Q: What surface does this binder cover? It is a nanobody, and its target is dihydroneopterin aldolase from Sphingomonadaceae.

Target: MPLQLKAAADRRPAAAVEPRRIEMTQKIIVRDIRLAADIGVYAHEIGRLQALTVHVALQVLAQKSDRLADTIDYNVIVAHASALATQRIDLIETFAQRLALACLDHPPVLEVEVQVEKPGALANGMASAQVVMKAL

Starting binder: QVQLVESGGGLVQPGGSLRLSCVASGFTVRSYNMNWFRQAPGKEREFVAGVAANTDYTYYADSVKGRFTVSRDDAKNTVYLQMNSLKPEDTGVYYCKRLDLYSFENLWGQGTQVTVSS

Modelled complex:
């Protein structure tokens, strides 16, 4: 048997080594944004600023750098909430929707969760609204 | 009534610069996120750059970071896109866009053509 044929039979290809696949998502969370807003539909609420506590969580594309310019600045999220608080909005659900849209309108943002708490809404307990929006 | 009008497009050689303008009427640009998109022939519209409502915070697609700068002039109710170090792949129609947070509707301009070729 020729040595060449034996050497060729012994030269099986090495198994391909594939890089480990890692998926990463990142969340930016801003809690306890405290606002005074003209909100609510009952007569005793109209014309009075109501305290709101707002929480925002954003799912963003994972960034490959340690730079503020390559992610969303959490101060922008607070600025969106503050700007909405200067406007008359009847329902906390609507406030949450508009804030979620303003945040989602930043293209690196894949998903937004907004929770709006209205501590003065009930004599006993806390009323809140939560909205989740995803970029499609 | 409400309107966005882009201008400043043209033909430029690779490595050149252009400055696009987006003039708004019927609303205040500072009150909304103002975003630039572009569309090459046969491709979907893609995000380029934007400026966040009520802030000076700007954000960019990876493909244009370091080359493009978005800015806003509140007095002129205008958004700008400064495009430097232009490449053939930057060719397309450039649009500015506003999302209305009350109606959930997008407002688009008619677009301005940018062509980068030797």
């Amino acid at each position: 048997m020729p040595l060449q044929l034996k050497a060729a039979a012994d030269r099986r290809p090495a198994a391909a080594v594939e890089p480990r696949r890692i998926e990463m998502t990142q969340k930016i969370i801003v809690r306890d944004i405290r606002l005074a807003a003209d909100i609510g539909v009952y007569a005793h609420e109209i014309g009075r600023l109501q305290a709101l506590t707002v929480h925002v969580a954003l799912q963003v594309l994972a960034q490959k750098s340690d730079r503020l310019a390559d992610t969303i600045d959490y101060n922008v999220i607070v600025a969106h909430a503050s700007a909405l608080a200067t406007q008359r909005i009847d329902l906390i659900e609507t406030f949450a929707q508009r804030l979620a849209l303003a945040c989602l309108d930043h293209p690196p943002v894949l998903e937004v969760e907004v929770q709006v708490e209205k501590p003065g809404a009930l004599a006993n307990g806390m009323a809140s609204a939560q909205v989740v929006m995803k970029a499609l | 009534q409400v309107q966005l009008v882009e201008s400043g497009g043209g033909l430029v050689q690779p490595g050149g610069s252009l400055r696009l303008s987006c003039v708004a009427s019927g609303f205040t640009v500072r009150s909304y996120n103002m975003n630039w998109f572009r569309q090459a022939p046969g491709k979907e519209r893609e995000f380029v750059a934007g400026v966040a409502a009520n802030t000076d915070y700007t954000y960019y697609a990876d493909s244009v970071k370091g080359r493009f700068t978005v800015s806003r002039d509140d007095a002129k109710n205008t958004v700008y896109l400064q495009m430097n170090s232009l490449k053939p792949e930057d060719t397309g129609v450039y649009y500015c866009k506003r999302l209305d947070l009350y109606s959930f509707e997008n407002l688009w301009g008619q677009g301005t053509q940018v062509t980068v070729s030797s």

A: It covers a mostly helical face and neighbouring loops, where small nonpolar side chains lie among polar and charged ones. Every structure and outcome here comes from comparing computed models of the interface, and none is measured. Numbering runs sequentially along each chain, without an antibody scheme. Each design is built from and compared with the best so far, called the reference.

Q: The first design has isoleucine in place of Ala52, in the binding loop CDR2, and methionine in place of Phe104, in CDR3. The alanine grazes target Val76, His80 and His106, and the phenylalanine rests on target Leu101. How does predicted binding shift, if at all?

A: It shifts upward, and this becomes the reference. Ile52 sits against target Ala79 and His80, while Met104 reaches target Leu101 and Met133. The binder also moves: its Tyr57 and Tyr59 gain packing, while its Asn33 and Tyr57 lose hydrogen bonds. Fuller nonpolar contact may explain the gain, but neither replacement can be credited alone.

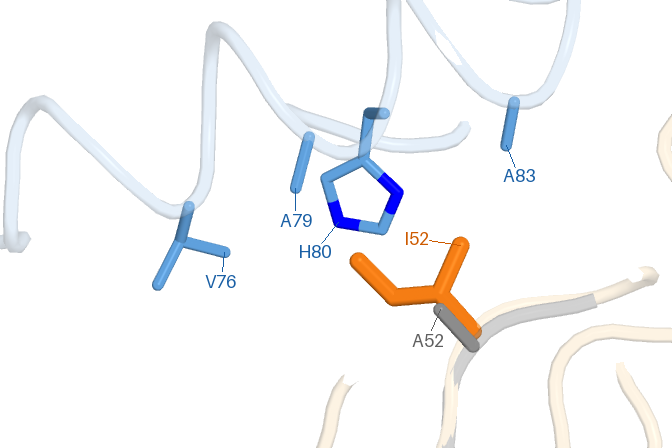
Isoleucine (orange) in place of Ala52 (gray, overlaid on the new pose), with target Val76, Ala79, His80 and Ala83 in blue. Dashes in these pictures mark polar contacts in a single prediction; the text follows the consensus of the predictions, so the two can differ.

Q: Next come tyrosine in place of Asn33 in CDR1 and, in CDR3, isoleucine in place of Leu101 and histidine in place of Tyr102. Asn33 skims target His80 and Ala102, the binder's Leu101 lies against target Arg98, Leu101 and Ala102, and Tyr102 leans on that arginine. Is predicted binding lower or higher?

A: Much lower. No reliable bound arrangement emerges, so contacts cannot show which replacement is responsible.

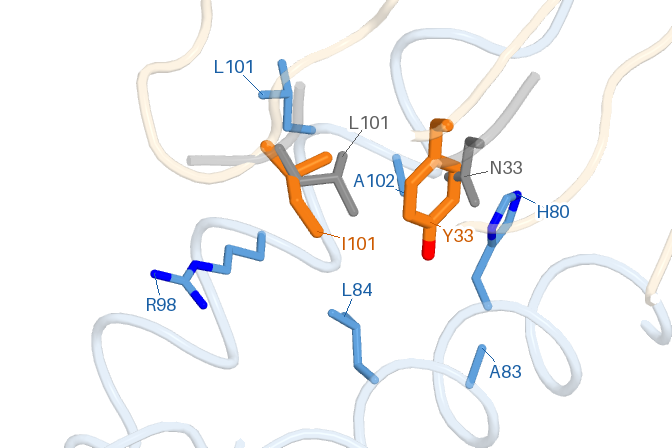
Isoleucine in place of binder Leu101 and tyrosine in place of Asn33, near target His80, Arg98, Leu101 and Ala102.

Q: Is modelled binding worse or better with valine in place of Ile52, which meets target Ala79 and His80?

A: Worse, so isoleucine stays. Valine touches the same residues but, being one carbon smaller, probably fills the space less completely.

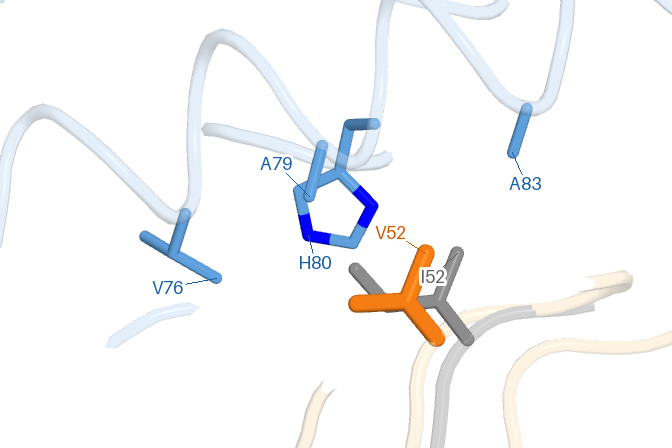
Valine in place of Ile52, beside target Val76, Ala79, His80 and Ala83.

Q: Take valine in place of Thr55 in CDR2, with tryptophan in place of Asp100 and glycine in place of Asn106 in CDR3. Thr55 rests on target Ala83, while Asp100 and Asn106 brush target Leu101 and Asp105, respectively. Is the predicted effect on affinity positive, negative or null?

A: Strongly negative, and the binder cannot be placed with confidence. Tryptophan's bulk or glycine's flexibility might disturb CDR3, but the causes cannot be separated.

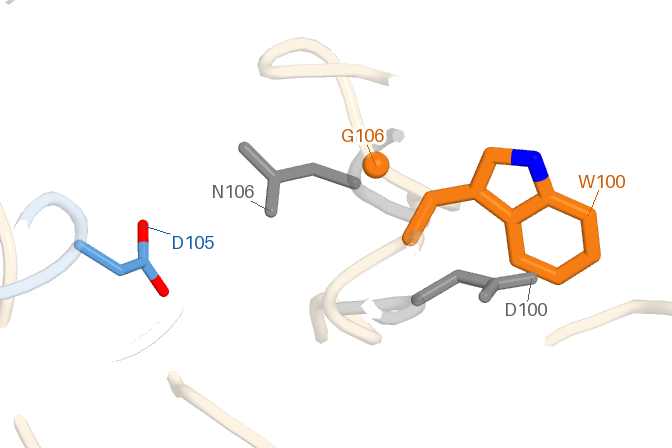
Tryptophan in place of Asp100 and glycine in place of Asn106, with target Asp105.

Q: Asn35, in CDR1, hydrogen-bonds to target Asp105. Would leucine in place of Asn35 hurt or help the predicted grip?

A: It would weaken it greatly, leaving no dependable model of the complex. Leucine is similar in size but cannot donate that hydrogen bond, and a nonpolar group likely suits the charged aspartate poorly.

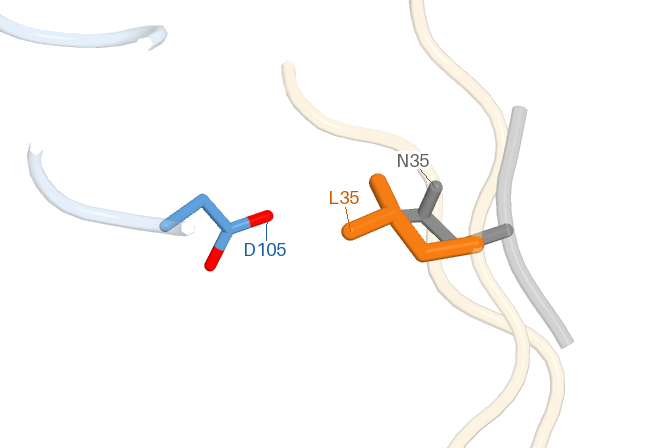
Leucine in place of Asn35, with target Asp105.

Q: How does computed binding shift with serine in place of Thr55, the CDR2 residue lying on target Ala83?

A: It hardly shifts, and the reference stands. Lacking threonine's methyl group, serine only grazes Ala83, but binder Asn54 gains contact with target Gln87, which may compensate.

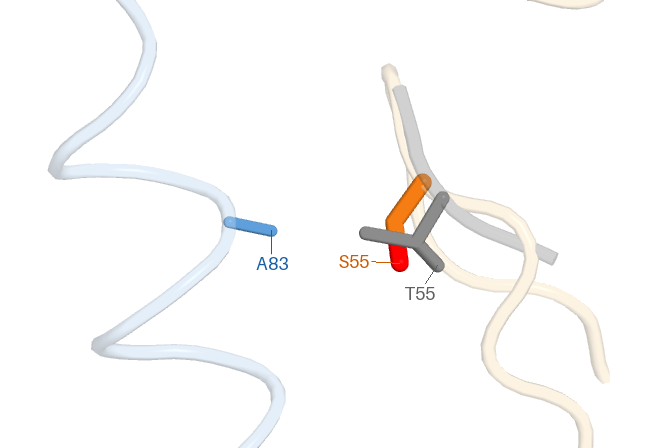
Serine in place of Thr55, with target Ala83.

Q: Asn33 has only light contact with target His80 and Ala102. Is predicted binding lower or higher with tyrosine in place of Asn33 on its own?

A: Much lower, with no convincing placement of the binder. The ring probably lacks room, so light contact need not mean free space. This replacement could suffice to explain the earlier loss in the design that included it.

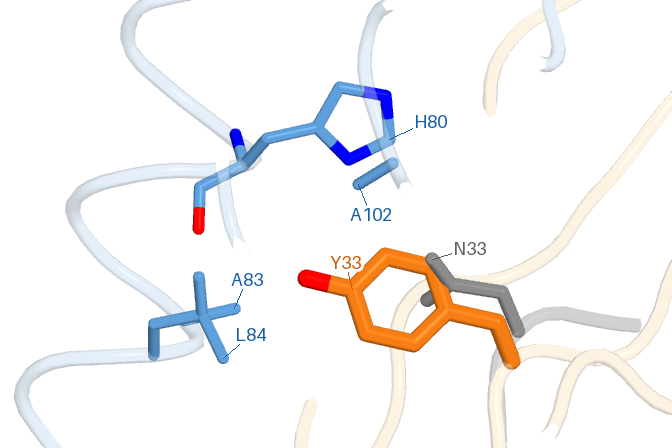
Tyrosine in place of Asn33, near target His80, Ala83, Leu84 and Ala102.

Q: The binder's Leu101 nestles against target Arg98, Leu101 and Ala102. Is modelled binding worse or better with arginine in place of that leucine?

A: Far worse, and the bound arrangement becomes uncertain. Arginine would bring charge onto a largely nonpolar patch beside another arginine, which is probably costly.

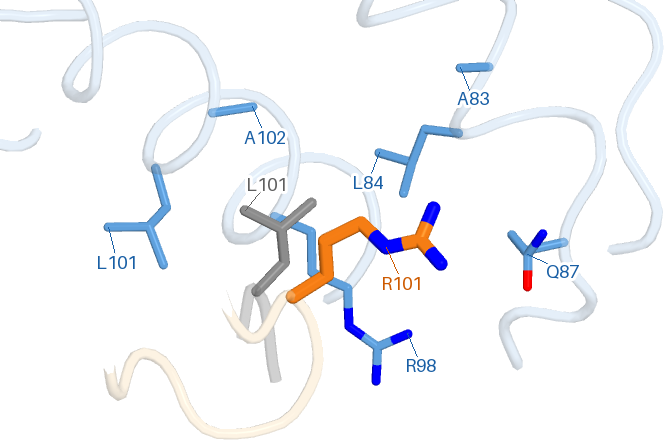
Arginine in place of binder Leu101, among target Leu84, Gln87, Arg98, Leu101 and Ala102.

Q: In CDR2, consider isoleucine in place of Ala53 and leucine in place of Tyr57. The alanine just reaches target Ala83, and the tyrosine covers target Val76 and Ala79. Is the expected effect on affinity positive, negative or null?

A: Strongly negative, with no trustworthy complex to inspect. Crowding by the branched isoleucine and loss of the ring's broad surface are both plausible causes.

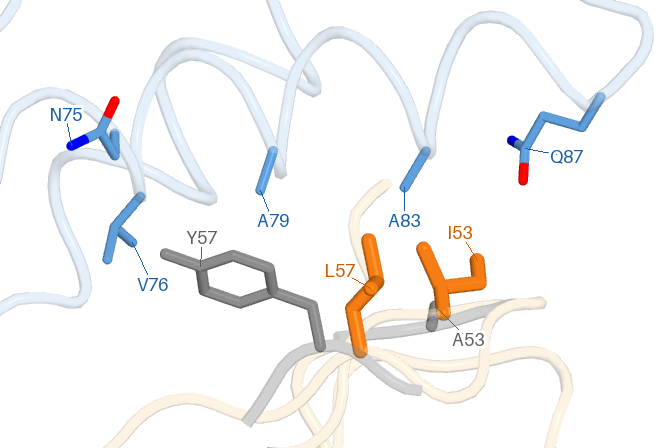
Leucine in place of Tyr57 and isoleucine in place of Ala53, near target Val76, Ala79, Ala83 and Gln87.

Q: Now CDR3 has isoleucine in place of Leu101, asparagine in place of Tyr102 and threonine in place of Asn106. The leucine and tyrosine both meet target Arg98, and Asn106 skims target Asp105. Would this hurt or help the predicted grip?

A: Neither; binding should hold about steady, so the reference is kept. Ile101 retains leucine's partners, Asn102 lies against Arg98 and hydrogen-bonds to it, and Thr106 has no lasting contact. Isoleucine appears acceptable here, though gains and losses could be cancelling.

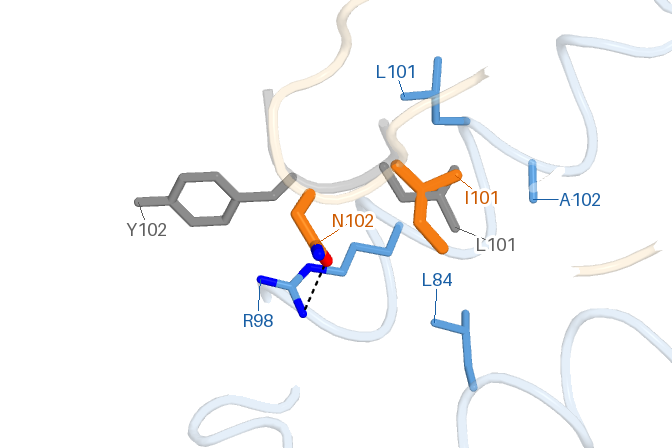
Isoleucine in place of binder Leu101 and asparagine in place of Tyr102, with target Leu84, Arg98, Leu101 and Ala102.

Q: How does predicted binding shift with glutamine in place of Ala53, which lightly touches target Ala83?

A: It shifts upward, giving a new reference. Gln53 hydrogen-bonds to target Gln87, so its longer, amide-tipped side chain seems to reach a polar partner that alanine cannot.

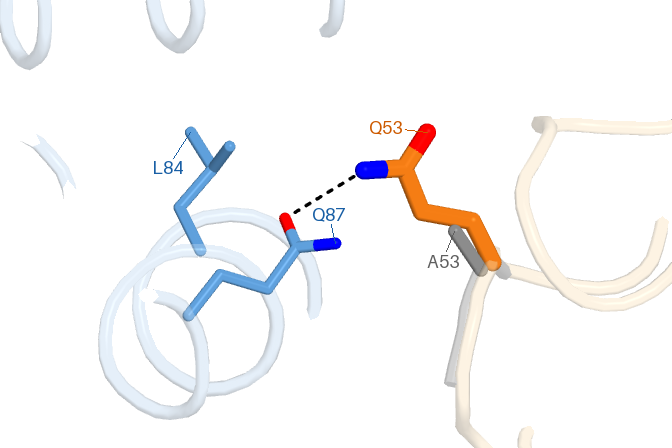
Glutamine in place of Ala53, with target Leu84 and Gln87.

Q: Is computed binding lower or higher with glutamate in place of Tyr102, whose ring leans on target Arg98?

A: Higher, and the replacement is carried forward. Glu102 forms a salt bridge with Arg98. An opposite charge probably suits the arginine better than a neutral side chain does.

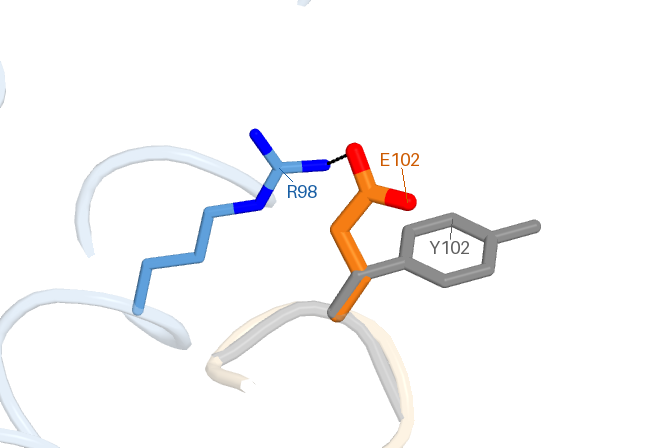
Glutamate in place of Tyr102, with target Arg98.

Q: Consider asparagine in place of Tyr32 in CDR1, with arginine in place of Ser103 and lysine in place of Asn106 in CDR3. Tyr32 and Ser103 have no consistent target contact, and Asn106 grazes target Asp105. Is predicted binding worse or better?

A: Better, and all three enter the reference. Lys106 forms a salt bridge with Asp105, while Asn32 and Arg103 find no regular partner. The lysine is the likeliest contributor, though no design isolates it.

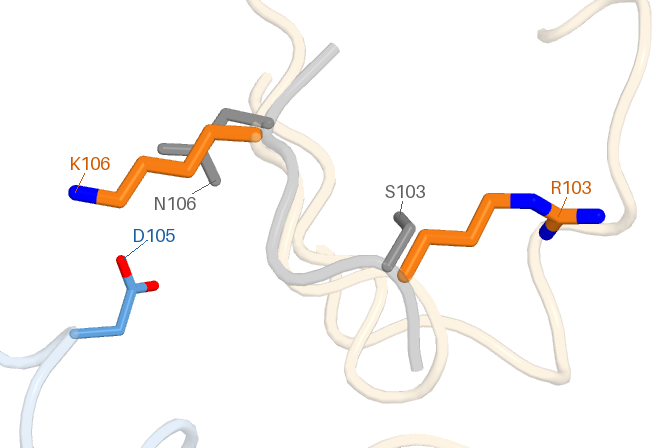
Lysine in place of Asn106 and arginine in place of Ser103, with target Asp105.

Q: What about isoleucine in place of Tyr57 and phenylalanine in place of Tyr59 in CDR2, plus tyrosine in place of Lys97 in CDR3? Tyr57 covers target Val76 and Ala79, Tyr59 meets target Val76 and His106, and Lys97 forms a salt bridge with target Asp105. Is the modelled effect on affinity positive, negative or null?

A: Strongly negative. Phe59 keeps its partners, but Ile57 loses Val76, and the binder's framework residue Phe37 leaves target Pro107. Tyr97 touches and hydrogen-bonds to Asp105 without balancing its charge. The lost salt bridge and thinner packing may both matter.

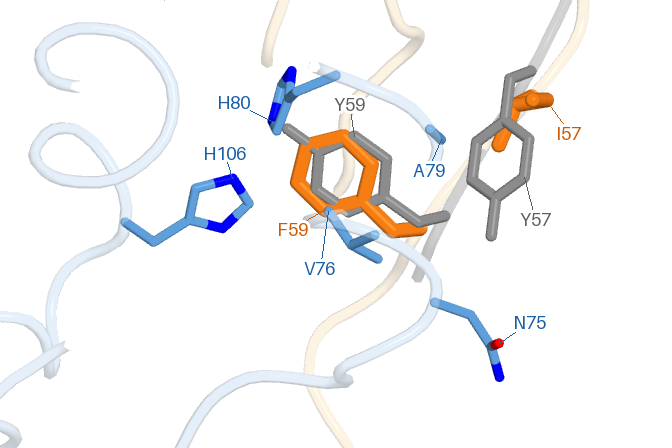
Phenylalanine in place of Tyr59 and isoleucine in place of Tyr57, near target Val76, Ala79 and His106.

Q: Another design has threonine in place of Gln53, histidine in place of Lys97 and arginine in place of Met104. In the current reference, Gln53 only brushes target Ala83, Leu84 and Gln87, Lys97 pairs with target Asp105, and Met104 rests on target Gln97 and Leu101. Would this hurt or help the predicted grip?

A: It would weaken it greatly. Thr53 makes only glancing contact, His97 scarcely reaches Asp105, and binder Asp62 loses its packing against target Ala69. Arg104 stays on target Leu101 and hydrogen-bonds to target Gln97. Losing the Lys97 salt bridge is again a suspect, though again it is not the only change.

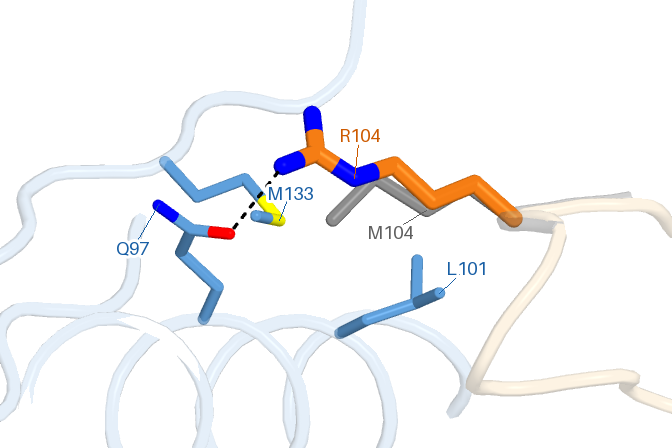
Arginine in place of Met104, with target Gln97, Leu101 and Met133.

Q: Is predicted binding lower or higher with threonine in place of Ile52, which sits against target Ala79 and His80?

A: Much lower. Threonine merely skims target His80 and Ala83. It is about the size of valine, which keeps the packing and costs less, so both size and nonpolar character seem to count.

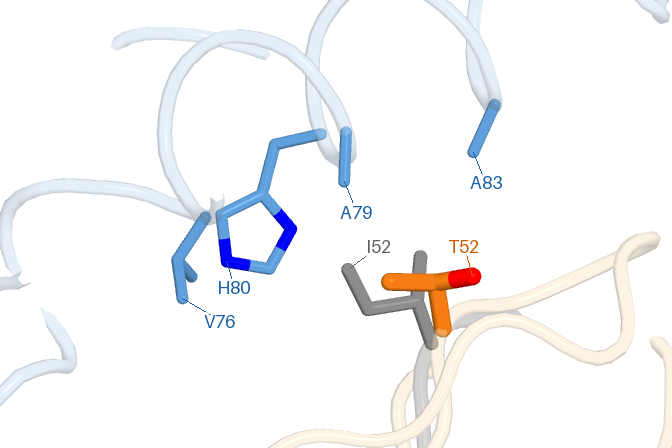
Threonine in place of Ile52, beside target Val76, Ala79, His80 and Ala83.

Q: Which design is best overall?

A: The reference carrying Asn32, Ile52, Gln53, Glu102, Arg103, Met104 and Lys106. It is predicted to bind far better than the start, with a confidently modelled interface.

Its sequence: QVQLVESGGGLVQPGGSLRLSCVASGFTVRSNNMNWFRQAPGKEREFVAGVIQNTDYTYYADSVKGRFTVSRDDAKNTVYLQMNSLKPEDTGVYYCKRLDLERMEKLWGQGTQVTVSS

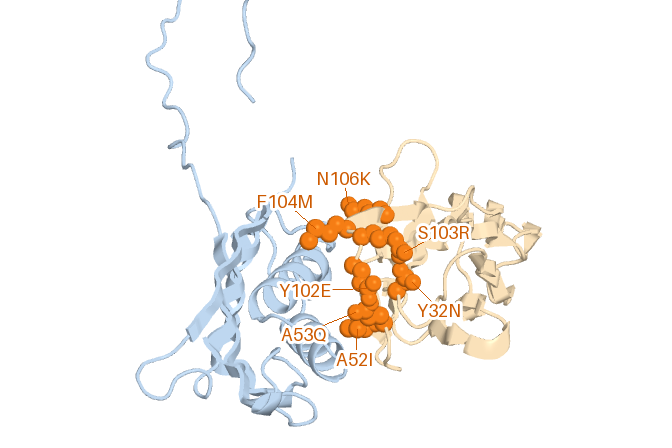
The whole final complex, with the target pale blue, the binder pale orange and side chains that differ from the start as orange spheres.

Q: What does this target want from a binder?

A: The predictions favor nonpolar packing along the helices. That means isoleucine at binder position 52 against target Ala79 and His80, and leucine or perhaps isoleucine at 101 against target Leu101 and Ala102. The binder's Tyr57 and Tyr59 cover target Val76, and its Leu99 and Met104 cover target Leu101, although none of these four is tested alone.

They also favor complementary polar groups: binder Asn35, Lys97 and probably Lys106 around target Asp105, glutamate at 102 near target Arg98, and glutamine at 53 near target Gln87. The last two each help as single replacements, but their salt bridge and hydrogen bond do not persist in the final model, so those explanations are tentative.

The changes to avoid in the binder, by these predictions, are a bulky ring at 33, a nonpolar side chain at 35, a positive charge at 101, a smaller or polar residue at 52 and, less certainly, giving up Lys97 or Tyr57.